Mutating a helical minibinder against a TNase-like domain-containing protein

The binder covered a patch of strands and an adjoining loop on its target, a TNase-like domain-containing protein. This surface offered tyrosine rings, positively charged arginines and small loop residues.

Target sequence: MADVIYGIVTEVIDGDTFKVKVYYQSANNKAKYGDNETVRIANIDAPEIPSAAGLRAKVHLENKLKGRNVRLEIQARDTYGRLVCKVRLA

Starting binder, 74 residues: SPRRRREADGLTEEEFDEQRREDQRDILDGIAALKRQGELTAKNKRMIERLARVLLERYGDRRFFRDVRRRLRA

A model of the two together, with the target as the first chain:
Amino acid sequence: MADVIYGIVTEVIDGDTFKVKVYYQSANNKAKYGDNETVRIANIDAPEIPSAAGLRAKVHLENKLKGRNVRLEIQARDTYGRLVCKVRLA
Amino acid sequence: SPRRRREADGLTEEEFDEQRREDQRDILDGIAALKRQGELTAKNKRMIERLARVLLERYGDRRFFRDVRRRLRA
């Protein structure tokens, strides 16, 4: 069973990466998570910023997620310390 | 509305119901675990109630919402 947390999206970094303020962590989680986490969306690769395509991807993600509640199913933590997650609007 | 959220996520009714059951079970398991650990603190109750309100908005299940609140007081 993957670990689960819920948070409010506070900042979108690029088309596949955003920051969350965590307000709920499942009691059944195997790990503990911080109040603020950086999330990398599993199984997508957005174009690099700064490029026109990269900026469009960032704006698209902002329109979908910024300020919203998300459910994060945690797959891994990468070498940069980001949570690699399946993401769903809550 | 639950129907609007199911449609926006591209889910069948059965897939959406399964998500609802999983999300609801997680809250109930969390309450039970915190009670066993003696950790059903005021902070943790507020955290759980916040999530319960989020799930009420998503699924519209008022009966479950009231059940969670009852369990937090017991």
């Amino acid at each position: 069973m993957a670990d689960v947390i819920y948070g409010i999206v506070t900042e979108v970094i690029d088309g596949d990466t955003f920051k969350v303020k965590v307000y709920y962590q499942s009691a059944n989680n195997k790990a503990k998570y911080g109040d603020n986490e950086t999330v990398r969306i599993a199984n997508i690769d957005a174009p690099e910023i700064p490029s026109a395509a990269g900026l469009r991807a960032k704006v698209h993600l902002e329109n979908k997620l910024k300020g919203r509640n998300v459910r994060l199913e945690i797959q891994a933590r990468d070498t940069y310390g980001r949570l690699v997650c399946k993401v769903r609007l809550a | 509305s639950p129907r609007r959220r199911r449609e926006a996520d591209g889910l069948t009714e059965e897939e959406f119901d399964e998500q609802r059951r999983e999300d609801q079970r997680d809250i109930l398991d969390g309450i039970a675990a915190l009670k066993r650990q003696g950790e059903l603190t005021a902070k943790n109750k507020r955290m759980i109630e916040r999530l319960a309100r989020v799930l009420l908005e998503r699924y519209g299940d008022r009966r479950f919402f009231r059940d969670v609140r009852r369990r937090l007081r017991a």

Every structure and binding verdict here came from a computed prediction, with nothing measured. Target residues are labelled as such; all others belong to the binder.

At the start, D23 on helix 2 formed salt bridges with target R71 and R88. On helix 3, M47, R50 and L51 together covered target Y6, Y23 and Y24. Each design was made from and compared with the baseline, the best binder so far.

The first design combined Q19E and I27Y. Q19 had hydrogen-bonded to target R88, while I27 grazed target Y24. For this binder, the pair was predicted to hinder binding greatly. No reliable pose emerged, so contacts could not explain the loss.

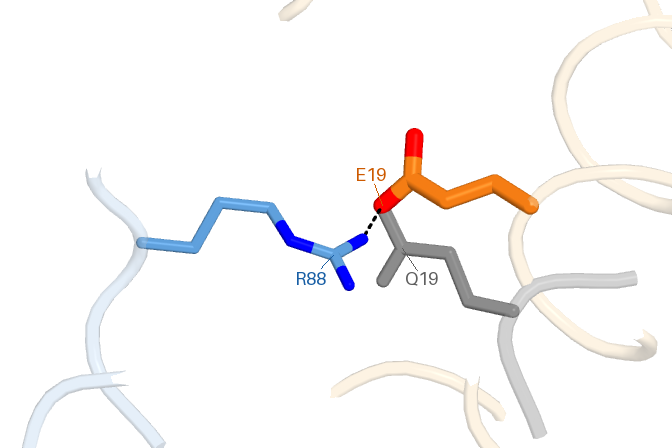
Q19E is shown beside target R88, with the old side chain gray, the new one orange and target residues blue. The close-ups each come from a single predicted structure, whose polar contacts are dashed; some don't hold up in repeat predictions, and the text doesn't count them.

The second design carried D26F and L51V. D26 had hydrogen-bonded to target S26, and L51 had rested on target Y6 and Y24. This binder was predicted to bind far more weakly than the baseline, and its placement was uncertain. Losing a polar bond or shortening a hydrophobic contact could each have been responsible.

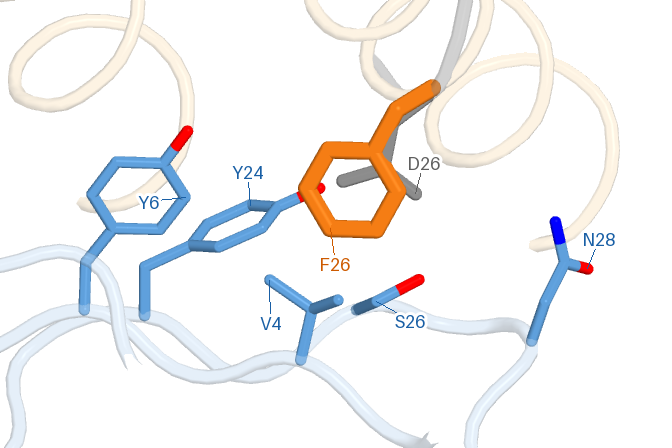
D26F is overlaid on the earlier pose, near target V4, Y6, Y24, S26 and N28.

Next came I27V and Y59I, at positions that only brushed target Y24 and R88, respectively. The change hurt predicted binding and left no dependable pose. Such light contacts explained little, though the original residues may have supported the binder's own fold. The starting sequence remained the baseline.

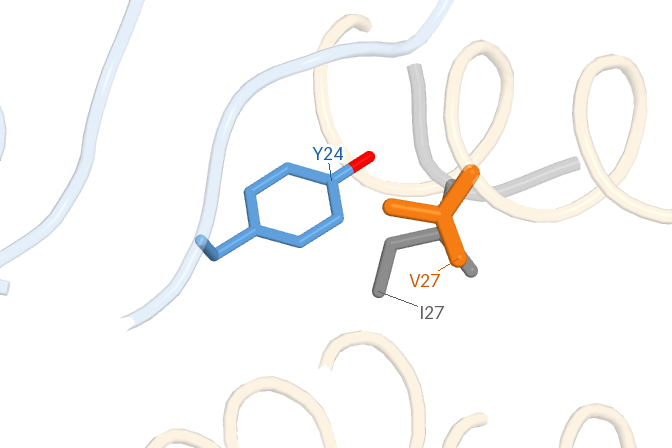
I27V is shown beside target Y24.

G30T and A33E enlarged two helix 2 residues that had scarcely reached target A27. For this binder, the mutations were predicted to help binding greatly, and both were carried forward. T30 lay against target Y24 and A27, hydrogen-bonding to the tyrosine and to the alanine's backbone. E33 also met target A27, and D26 gained hydrogen bonds to target Y24 and N28. Threonine's hydroxyl and methyl groups plausibly filled a partly polar gap left by glycine, although neither mutation was tested alone.

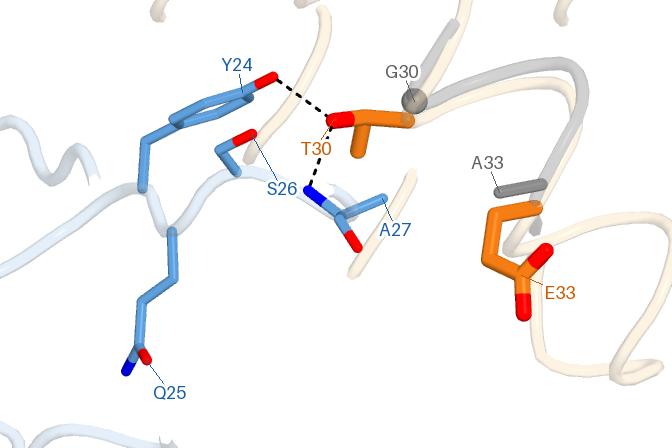
G30T and A33E are shown with target Y24, Q25, S26 and A27.

D26N and R58L followed. D26 now hydrogen-bonded to target Y24, S26 and N28, while R58 lay against target R88 and bonded to the backbone of target L89. Modelled binding was much weaker than the baseline's, with no trustworthy pose. Any relief from separating two arginines was apparently outweighed by losing the aspartate's charge or the arginine's contacts.

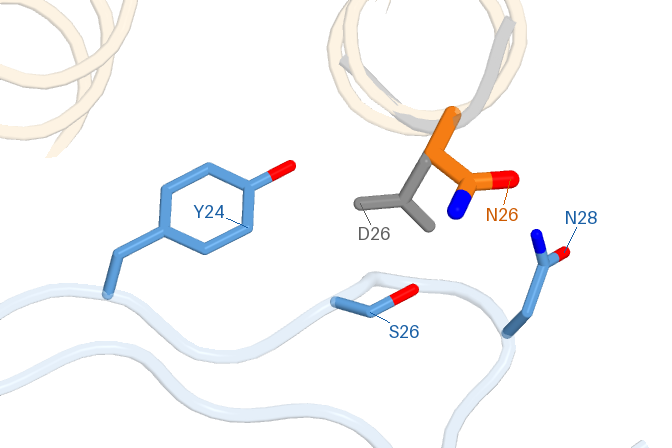
D26N is overlaid on the earlier pose, near target Y24, S26 and N28.

Another design paired D23E with E33K. D23 had bridged to target R71 and R88, and E33 had touched target A27. The change was about neutral for predicted binding and was not kept. E23 preserved both salt bridges, and K33 stayed against target A27, adding a bond to its backbone, while Q19 and D26 lost some contact. The tolerated charge reversal suggested that position 33 did not require an acid.

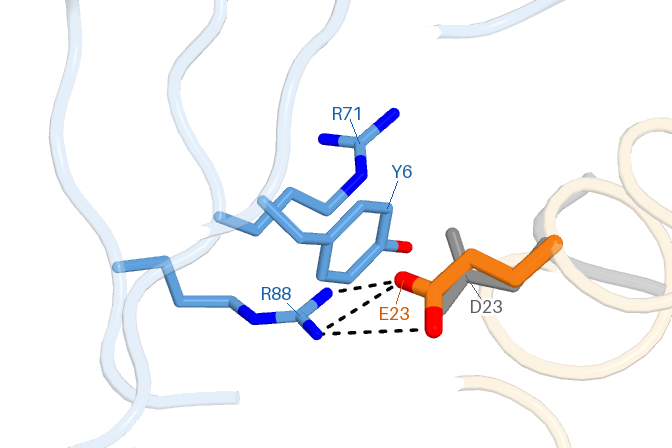
D23E is shown with target Y6, R71 and R88.

T30V and R58V altered the threonine bonded to target Y24 and A27 and the arginine contacting target R88 and L89. For this binder, they were predicted to hinder binding severely, and the pose was unresolved. Valine resembles threonine in shape but lacks its hydroxyl, so lost hydrogen bonds were a plausible cause, as was the removal of R58.

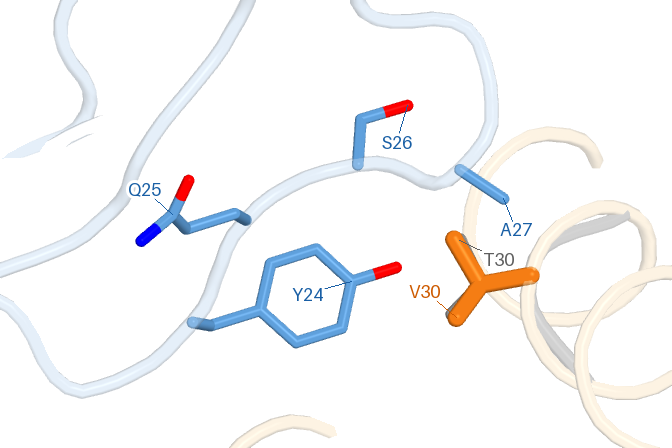
T30V is overlaid on the earlier pose, near target Y24, Q25, S26 and A27.

Q19E and I27Y were then evaluated on the current baseline, where Q19 still bonded to target R88 and I27 skimmed target Y24. This binder was expected to bind far more weakly than the baseline. E19 formed a salt bridge with target R88, Y27 remained peripheral, and M47 and R50 gained packing. These contacts did not explain the loss, a reminder that a new salt bridge guarantees nothing.

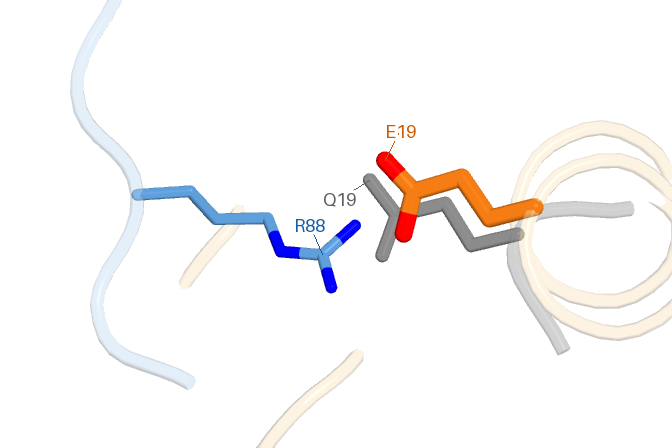
Q19E is shown beside target R88.

E22Y and D26T replaced two acids, one barely reaching target R71 and the other bonded to target Y24, S26 and N28. The change badly hurt computed binding, and the binder could not be placed with confidence. Removing negative charge near the target's arginines may have compounded the disruption of D26's hydrogen bonds.

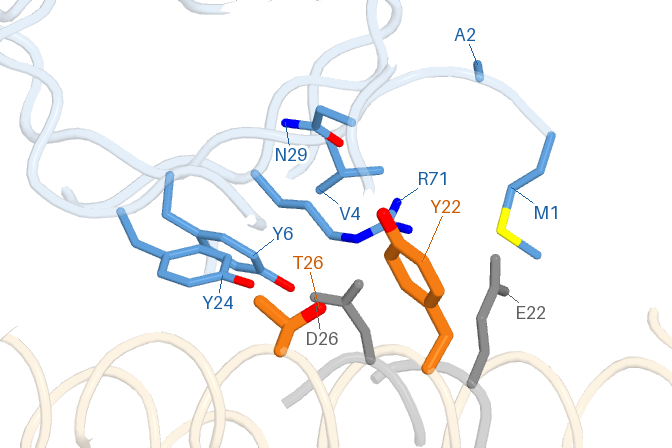
D26T and E22Y are shown with target M1, A2, V4, Y6, Y24, N29 and R71.

T30R and R58A revisited the threonine against target Y24 and A27 and the arginine against target R88 and L89. For this binder, the pair strongly hindered predicted binding. R30 kept the packing but traded threonine's hydrogen bonds for one to the backbone of target Q25. A58 made no lasting contact, and E33 left target A27. A poorer fit at the loop, the shortened residue 58, or both were likely responsible.

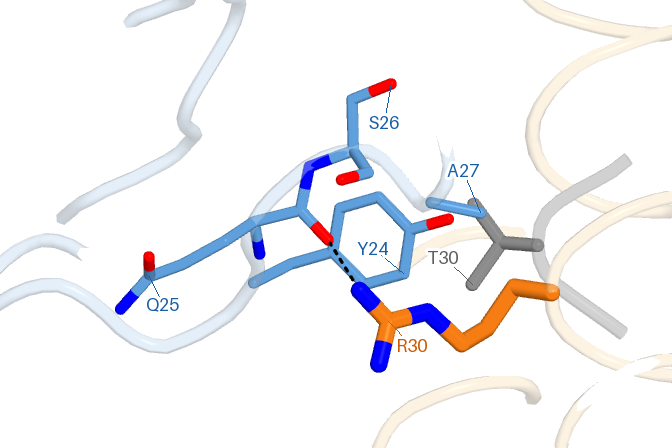
T30R is shown with target Y24, Q25, S26 and A27.

On helix 3, M47Y was combined with I48D. M47 had packed against target Y24, which I48 only grazed. Predicted binding was far weaker than the baseline's. Y47 lay against target Y23 instead, D48 stayed marginal, and D26 lost its bond to target N28. The ring may have fitted less well than flexible methionine, or aspartate may have disturbed the helix.

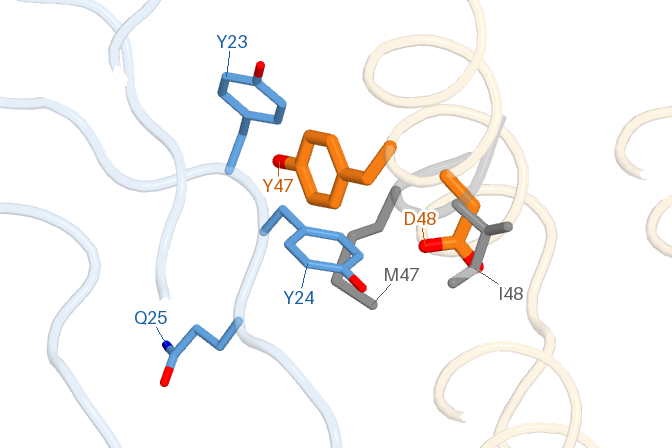
M47Y and I48D are shown with target Y23, Y24 and Q25.

Q19R and Q37R came next. Q19 had bonded to target R88, whereas Q37 had no consistent partner. The change helped predicted binding, and both mutations joined the baseline. R37 hydrogen-bonded to the backbone of target A27, and R19 lay against target R88 despite their like charges. Contacts also shifted elsewhere: D9 on helix 1 gained a salt bridge with target R68 and packing against target L89, while D23 lost its bridge to target R71 and D26 its side-chain bonds to target Y24 and S26. The gain may have reflected this longer footprint, but could not be assigned to either arginine.

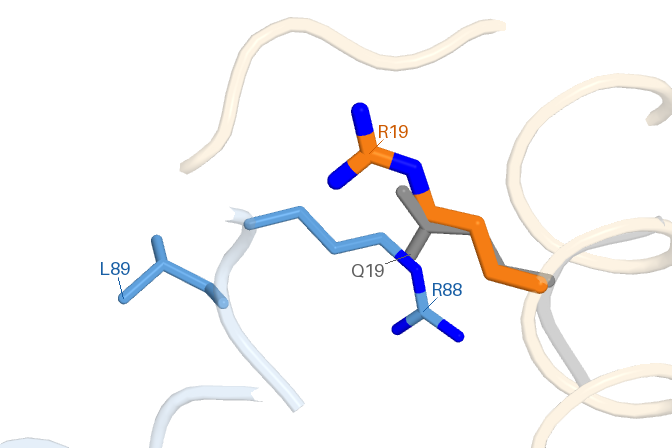
Q19R is shown near target R88 and L89, with the old binder laid onto the new pose.

M47D and R50N changed residues that had rested on target Y24 and Y23, respectively. For this binder, the mutations were predicted to hinder binding greatly. D47 hardly reached the rings, N50 had no stable contact, and D9 and T30 each lost contact elsewhere. Short polar side chains probably could not cover the tyrosines as the longer originals had.

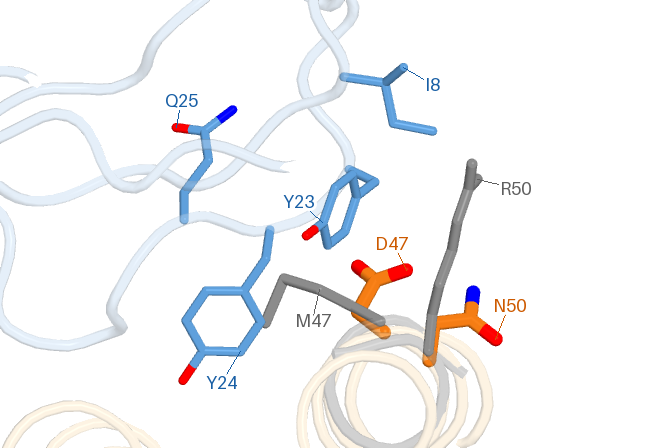
M47D and R50N are shown with target I8, Y23, Y24 and Q25.

D23E was then evaluated with M47K. D23 had bonded to target Y6 and R88, and M47 had covered target Y24. This binder was modelled to bind much more weakly than the baseline. E23 bridged to target R71 and R88 but left target Y6, K47 only brushed the tyrosines, and D9 lost its contacts. The earlier tolerance of D23E cast suspicion on a charge at position 47, though that comparison involved a different baseline.

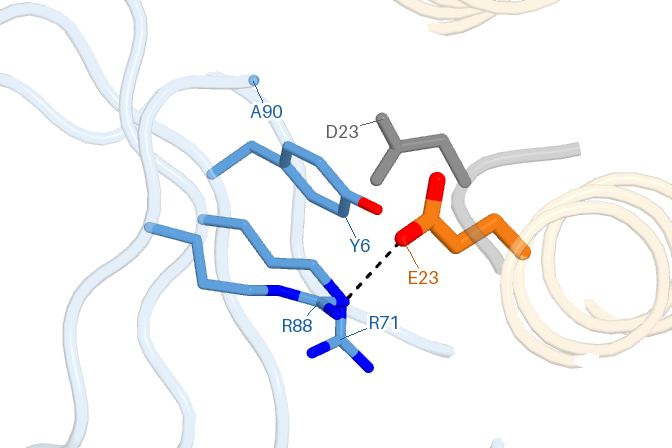
D23E is shown with target Y6, R71, R88 and A90.

L34E and R58L altered a leucine against target A27 and an arginine that now lay on target L89 and A90, near target R68. The change sharply hurt predicted binding. E34 barely met the loop, L58 retained only target A90, and D9 again disengaged. Reduced packing at both sites probably outweighed the contacts gained by D23, D26 and V54.

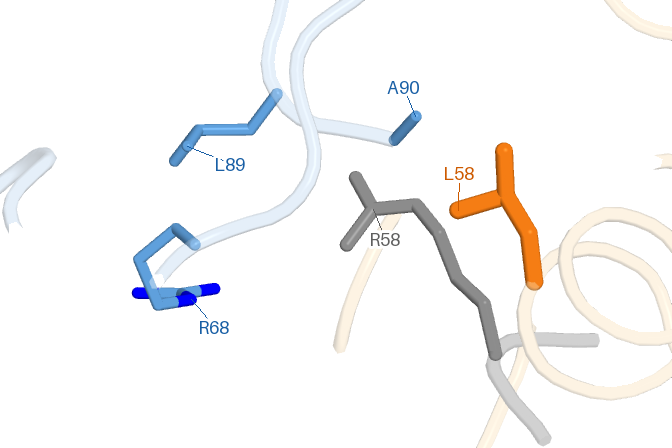
R58L is shown with target R68, L89 and A90.

D29E and V54R changed an aspartate skimming target N28 and a valine resting on target N69. For this binder, the pair was predicted to be roughly binding-neutral, and the baseline stood. Both new residues made the same contacts as the old, suggesting that these positions had room for longer side chains.

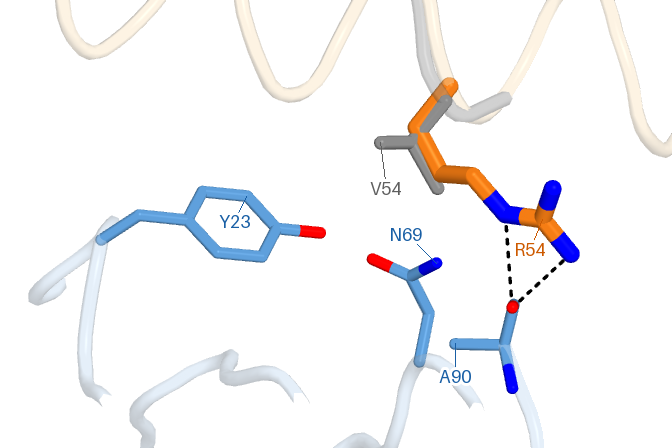
V54R is shown with target Y23, N69 and A90.

D26R was evaluated with E33K. D26 had hydrogen-bonded to target Y6 and formed a salt bridge with target R71, while E33 touched target A27 and N28. This binder was predicted to bind far more weakly than the baseline and had no reliable pose. Since E33K had been tolerated earlier, the likelier cause was a bulky positive residue facing target R71.

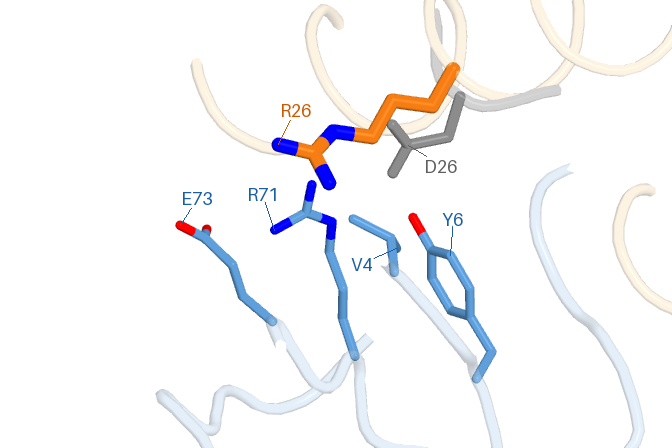
D26R is overlaid on the earlier pose, near target V4, Y6, R71 and E73.

The best design overall carried Q19R, G30T, A33E and Q37R. Its interface was confidently modelled, and its predicted binding was far stronger than at the start.

Final binder: SPRRRREADGLTEEEFDERRREDQRDILDTIAELKRRGELTAKNKRMIERLARVLLERYGDRRFFRDVRRRLRA

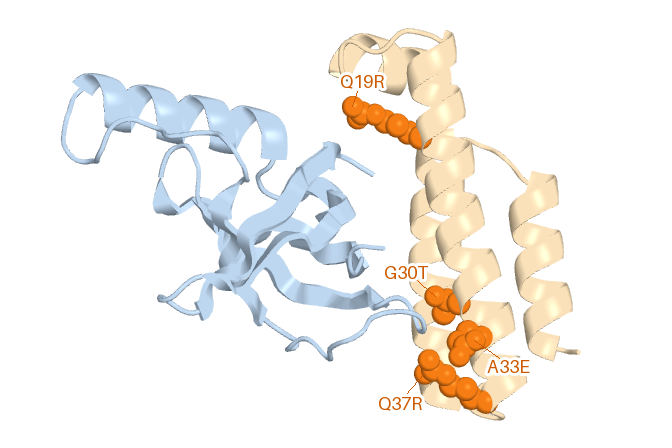
The final complex is shown with the target pale blue, the binder pale orange and side chains that differ from the start as orange spheres.

Against this target, the predictions favored acids at binder positions 22, 23 and 26, facing target Y6, R71 and R88. Aspartate looked especially important at 26, where every design with a replacement lacked a reliable pose. At the loop around target A27, they favored a small hydrogen-bonding threonine at 30, with leucine at 34 and a long side chain of either charge at 33. Arginines at 19 and 37 were favored as a pair.

On helix 3, the predictions favored hydrophobic M47 and L51 and the long R50 over the target's tyrosines, plus arginine at 58 despite nearby positive charge. Positions 29 and 54 appeared more permissive. The predictions argued against charge or an aromatic ring at 47, shorter side chains at 50, 51 or 58, and choosing residues by charge pairing alone. Because all mutations came in pairs, each single-position preference remained an inference.